User: What surface does this minibinder cover on its target, a bacterial flavodoxin domain-containing protein?

Target: MSKVSIVYATMTKHSKKLALAIAEELGIEAVNVTEESKPEKVDLLYIVGGIYGGTCNPVLLSFVNKLDKDMVKKVVLVTSSVSESGRCQKQLKTILHEKEIQLLDEITCTGGFLFIKLGHPNKKDIQQVVMKAKSIYVQESVTEL

Starting binder: DEELLEERLDDFIDFILDEVKGQGYPEDPVQYVKDNYNVFLSKFYEKYVLPNEDFSDEAKKEIKRYLQSEKAYRTALDIVSEFVRLLRRLNQ

Advisor: It covers several loops and their neighbouring helices. The binder's first helix lies along target K13, H14, Y52 and G53, its second meets target F115 and L118, and its fourth covers target M11, E35 and P58. All structures and binding outcomes here are computed predictions, not measurements.

User: Would changing the binder by D11N+D54A disrupt binding?

Advisor: Yes, predicted binding is severely disrupted. In the parent, meaning the best design so far, D11 hydrogen-bonds to target H14 and D54 forms a salt bridge with target K117. The mutant loses both negative charges and has no reliable placement. Either change could be responsible.

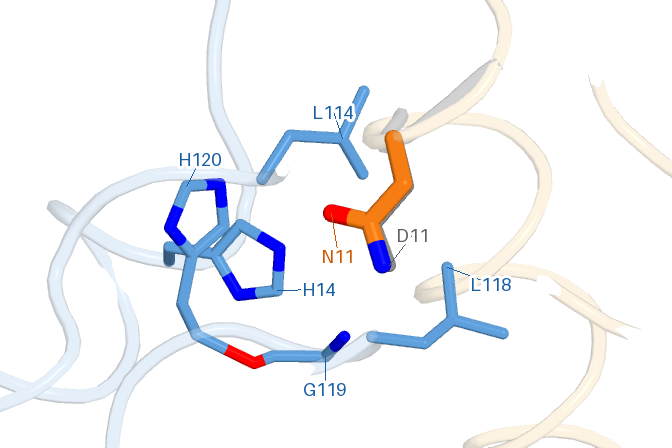
D11N overlaid on the parent's pose near target H14 and L118, with the old side chain gray, the new one orange and target residues blue. The close-ups each come from a single predicted structure, whose polar contacts are dashed; the description keeps to bonds found in a majority of the models.

User: With D14M+Y25H, should we expect improvement?

Advisor: No, expect a decline. Binder D14 rests against target Y52 and hydrogen-bonds to the target G53 backbone, while binder Y25 only grazes the surface. Methionine's side chain cannot replace that bond, a possible cause, but the changes come together and the mutant's placement is uncertain.

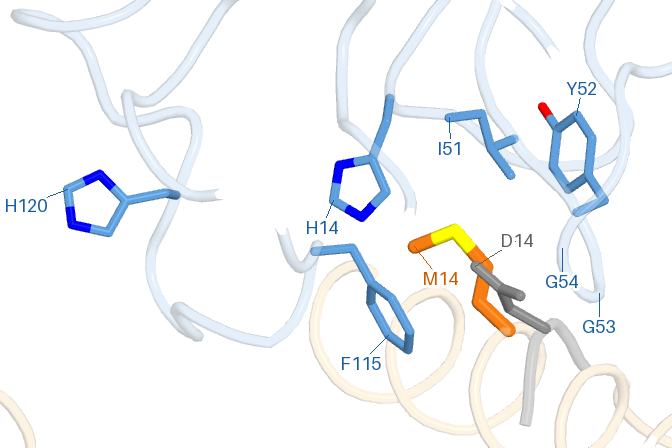
D14M near target H14, Y52 and G53.

User: Would D11H+L17D be a gain or a loss?

Advisor: A large predicted loss, with no dependable binding arrangement. Histidine replaces the acidic partner of target H14, and aspartate puts a charge where leucine lies against target Y52 and G53. Both are plausible costs.

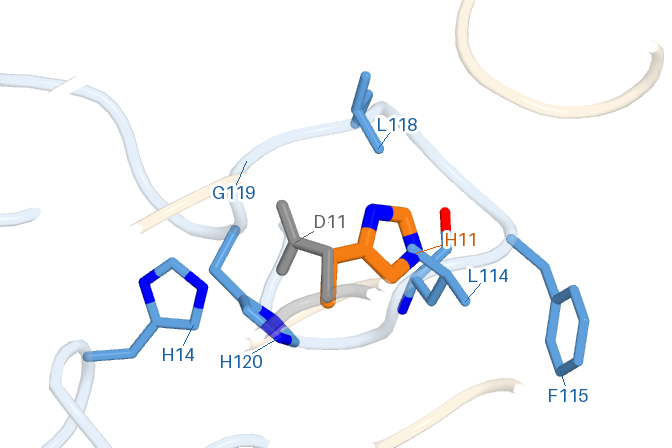
D11H overlaid on the parent's pose near target H14, L114 and L118.

User: True or false: K21L+V49K would cost some binding.

Advisor: True, modelled binding drops. Binder K21 hydrogen-bonds to the target G54 backbone, which leucine's side chain cannot do, and V49K puts a charge near the nonpolar target L118. The mutant docks too uncertainly to show which matters.

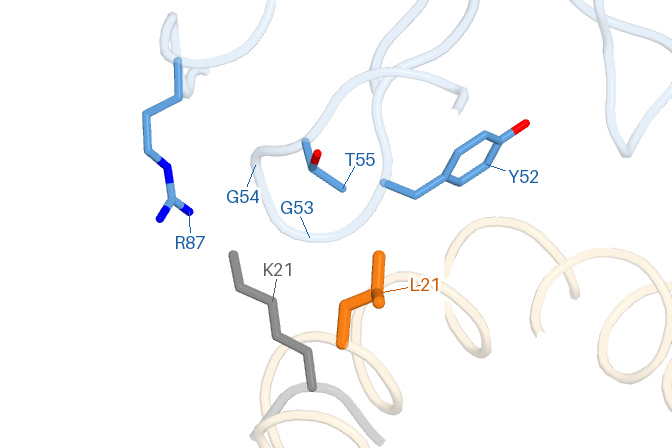
K21L near target G53, G54 and R87.

User: Rate E7D as positive, negative or null for affinity.

Advisor: Most likely null, by prediction. The shorter acid keeps the salt bridge to target K17 but stops touching target H14, and binder L90 loses contact with target L61. Keeping the charge appears sufficient, though the change is not adopted.

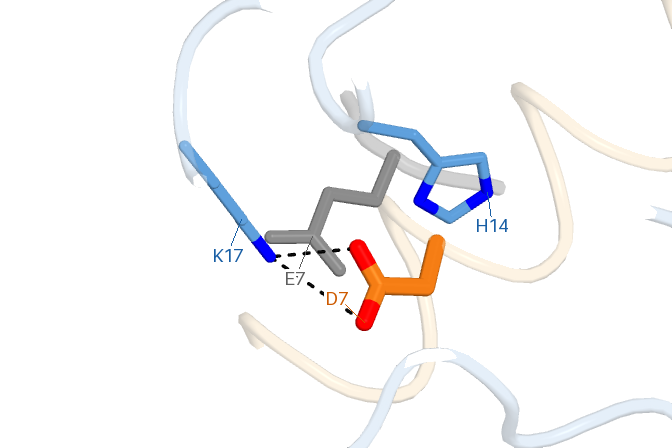
E7D beside target H14 and K17.

User: Does Y25R hold the target more firmly than the parent does?

Advisor: No, less firmly in the prediction, and without a settled pose. This loop tyrosine only brushes target G53 and T55, so its contacts do not explain the decline.

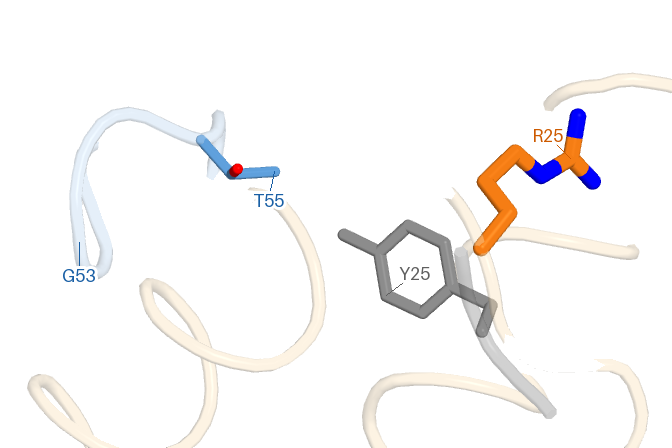
Y25R near target G53 and T55.

User: Would R8K+I79V disrupt binding?

Advisor: Yes, severe disruption is predicted. Binder R8 leans on target L118, and binder I79 just reaches target Y52. Both replacements are chemically similar but smaller, yet the mutant finds no convincing position. Lost packing at either site may contribute.

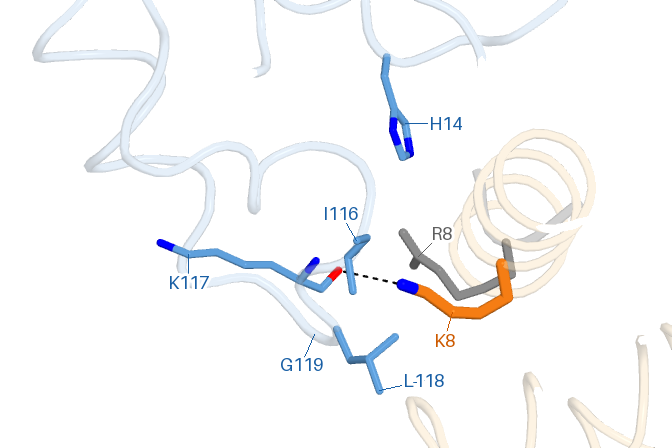
R8K near target K117 and L118.

User: If we introduce G22K+N52S, should the binder improve?

Advisor: Yes, improvement is expected, and this mutant becomes the parent. Binder position 22 has no consistent target contact before or after. At binder position 52, asparagine skims target K117 and L118, and serine skims only the latter. These contacts explain little, and neither change can take the credit alone.

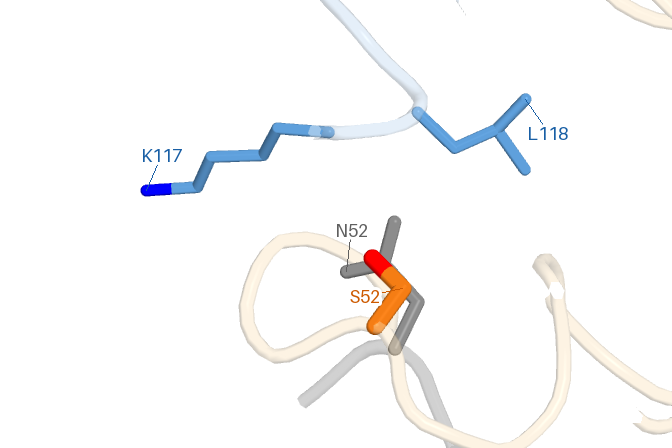
N52S near target K117 and L118.

User: Is D14E a gain or a loss?

Advisor: A predicted loss. Glutamate still touches target Y52 but loses the hydrogen bond to the target G53 backbone. Binder L17 also leaves that glycine, although binder L86 gains target V59. The longer acid seems to fit poorly in this pose.

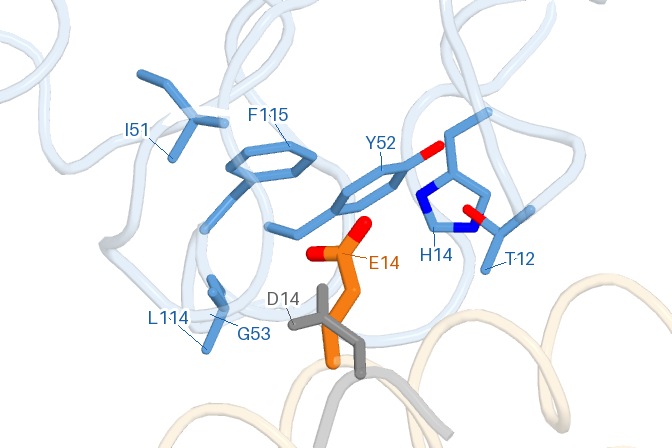
D14E near target H14, Y52 and G53.

User: True or false: F83V would cost some binding.

Advisor: True, predicted binding falls and the pose becomes unreliable. Binder F83 nestles among target M11, Y52, T55 and P58. Valine is also hydrophobic, but probably too small to span the patch that the ring covers.

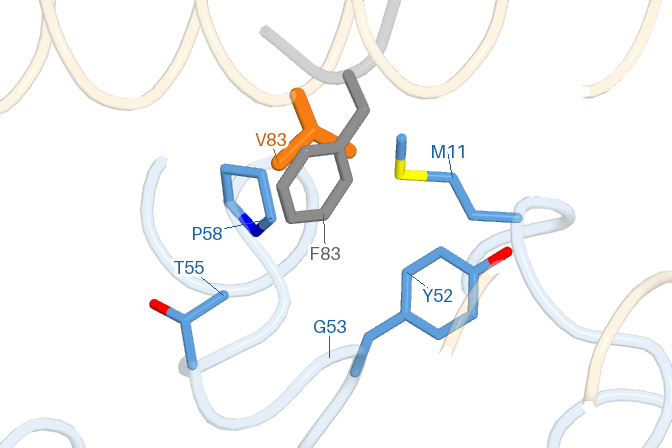
F83V among target M11, Y52, T55 and P58.

User: Is K21M positive, negative or null for affinity?

Advisor: Most likely positive, with a large predicted gain, so this becomes the parent. Lysine's hydrogen bond to the target G54 backbone gives way to methionine packing against target Y52, G53 and T55. The pose shifts: binder I13 and D14 gain contact with target T12, and binder L17 with target M11. Meanwhile, binder R8 and D11 leave target L118, and binder D14 leaves target Y52.

A flexible nonpolar chain seems to suit this loop. Branched leucine may fit less well, but its earlier pairing with V49K leaves that open.

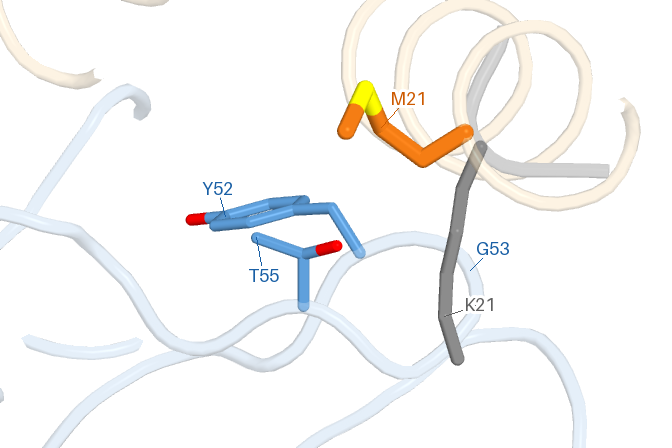
K21M beside target Y52, G53 and T55, with the old binder overlaid on the new pose.

User: Does D18S+L90A leave the target more firmly bound?

Advisor: No, less firmly, as modelled. Serine keeps the aspartate's contacts with target G53 and V82 but loses its hydrogen bond to target S83. Alanine gives up leucine's packing against target P58, L61 and S62, merely grazing the proline. This mutant alone cannot separate the two effects.

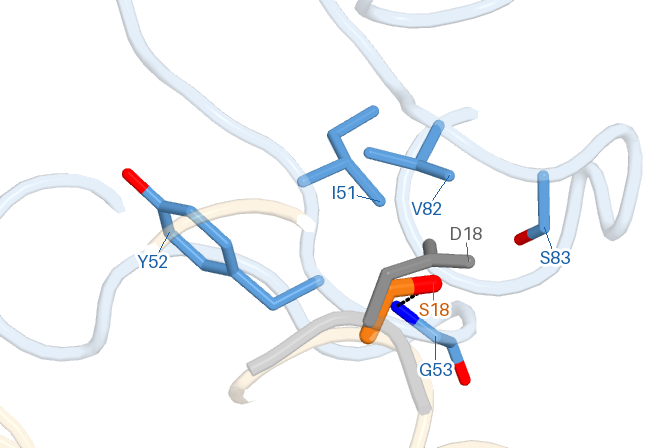
D18S near target G53, V82 and S83.

User: Would D14H disrupt binding?

Advisor: Yes, predicted binding falls sharply. The parent's aspartate hydrogen-bonds to target T12 and H14. The new histidine keeps only the bond to the threonine and presses against target Y52. Binder D18 loses target V82 and S83, and binder L17 loses target M11, while contacts with target L118 return. The bulky ring may be unseating the first helix.

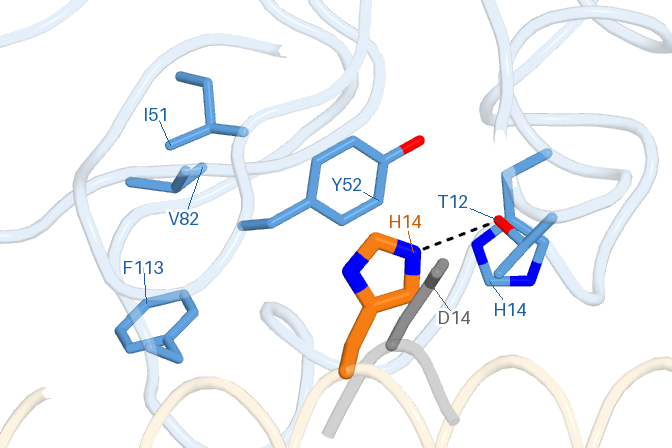
D14H near target T12, H14 and Y52.

User: Should we expect D14E to improve this parent?

Advisor: No, expect no meaningful difference, so the parent stays. Glutamate keeps the hydrogen bond to target T12 and still touches target H14 without bonding to it, while binder F55 gains target L118. The shifted pose apparently accommodates the longer acid better than the earlier pose does.

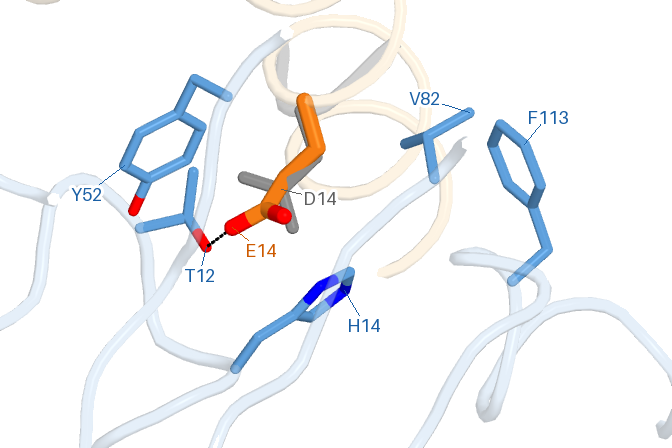
D14E near target T12, H14 and V82.

User: Would F55V be a gain or a loss?

Advisor: Neither, according to the prediction, and it is not kept. Phenylalanine lies against target G119, whereas valine meets the adjacent target L118. This binder loop does not seem to need an aromatic ring.

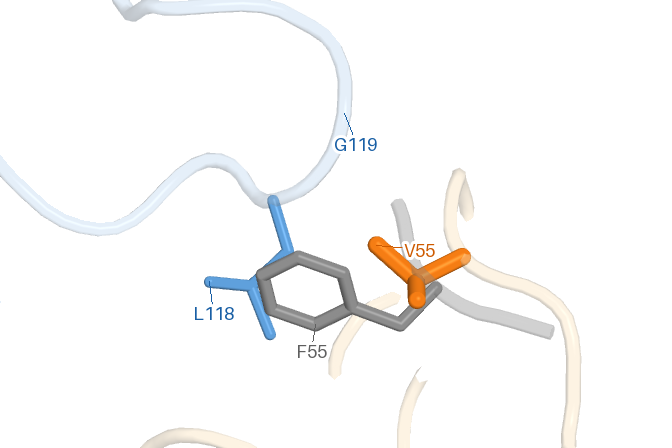
F55V beside target L118 and G119.

User: True or false: L90A alone would cost some binding.

Advisor: False; predicted binding is retained, and the parent stays. Packing against target P58, L61 and S62 shrinks to a light touch on the proline, so it looks dispensable. That points to D18S as the likely cost in the earlier pair, although the two losses could reinforce each other.

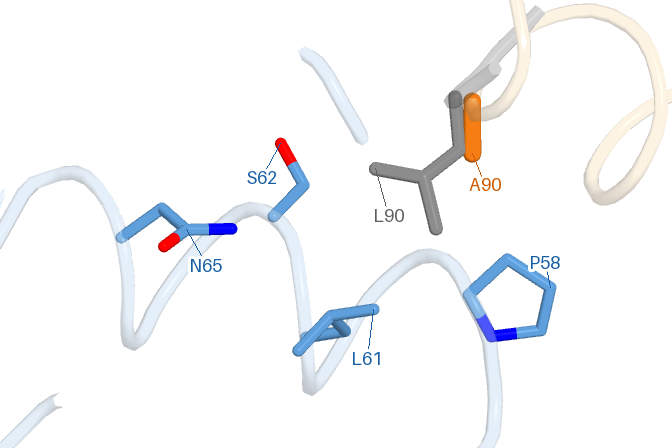
L90A near target P58, L61 and S62.

User: Rate D54L as positive, negative or null.

Advisor: Null is the expectation, and it is not adopted. Aspartate hydrogen-bonds to the backbone of target L118 and G119, while leucine simply rests against the glycine. Those bonds may add little, or the new packing may compensate.

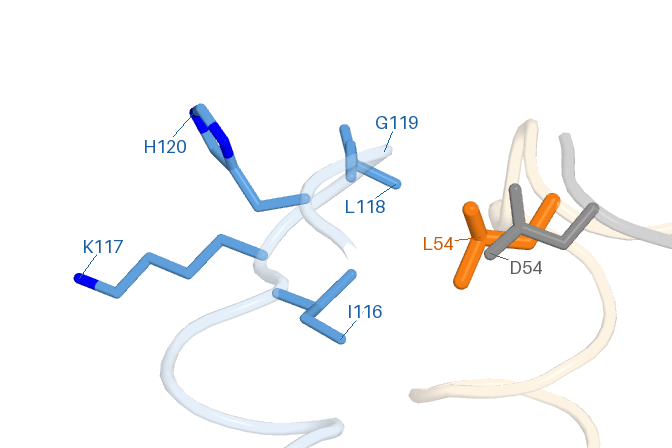
D54L near target K117, L118 and G119.

User: Which design is best overall, and what does this target want?

Advisor: The best carries K21M+G22K+N52S. It has a confidently modelled interface and is predicted to bind far better than the start.

Final binder: DEELLEERLDDFIDFILDEVMKQGYPEDPVQYVKDNYNVFLSKFYEKYVLPSEDFSDEAKKEIKRYLQSEKAYRTALDIVSEFVRLLRRLNQ

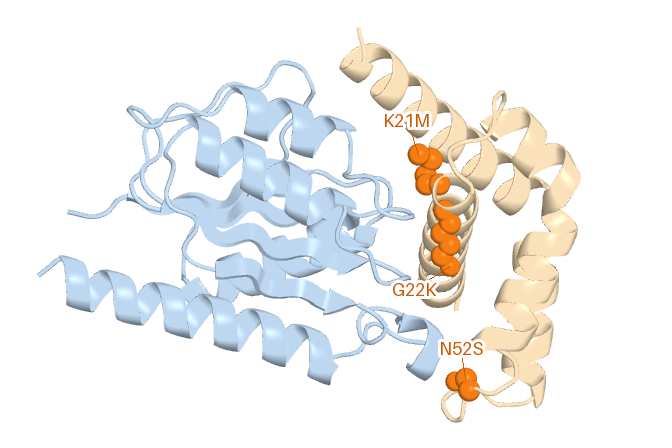
The whole final complex, with the target pale blue, the binder pale orange and side chains that differ from the start as orange spheres.

The predictions favor nonpolar cover around target Y52: methionine at binder position 21, a large ring at 83 and, on paired evidence only, leucine at 17. Alongside it, they favor an acid at binder position 14 facing target T12 and H14, and probably aspartates at binder positions 18 and 11, bonding to target S83 and H14 respectively. G22K+N52S helps as a pair, for no evident structural reason.

They disfavor histidine at binder position 14, valine at 83, arginine at 25 and the conservative-looking R8K+I79V. Binder positions 7, 54, 55 and 90 each tolerate the single change tried, so a contact alone does not show that a residue carries the interface.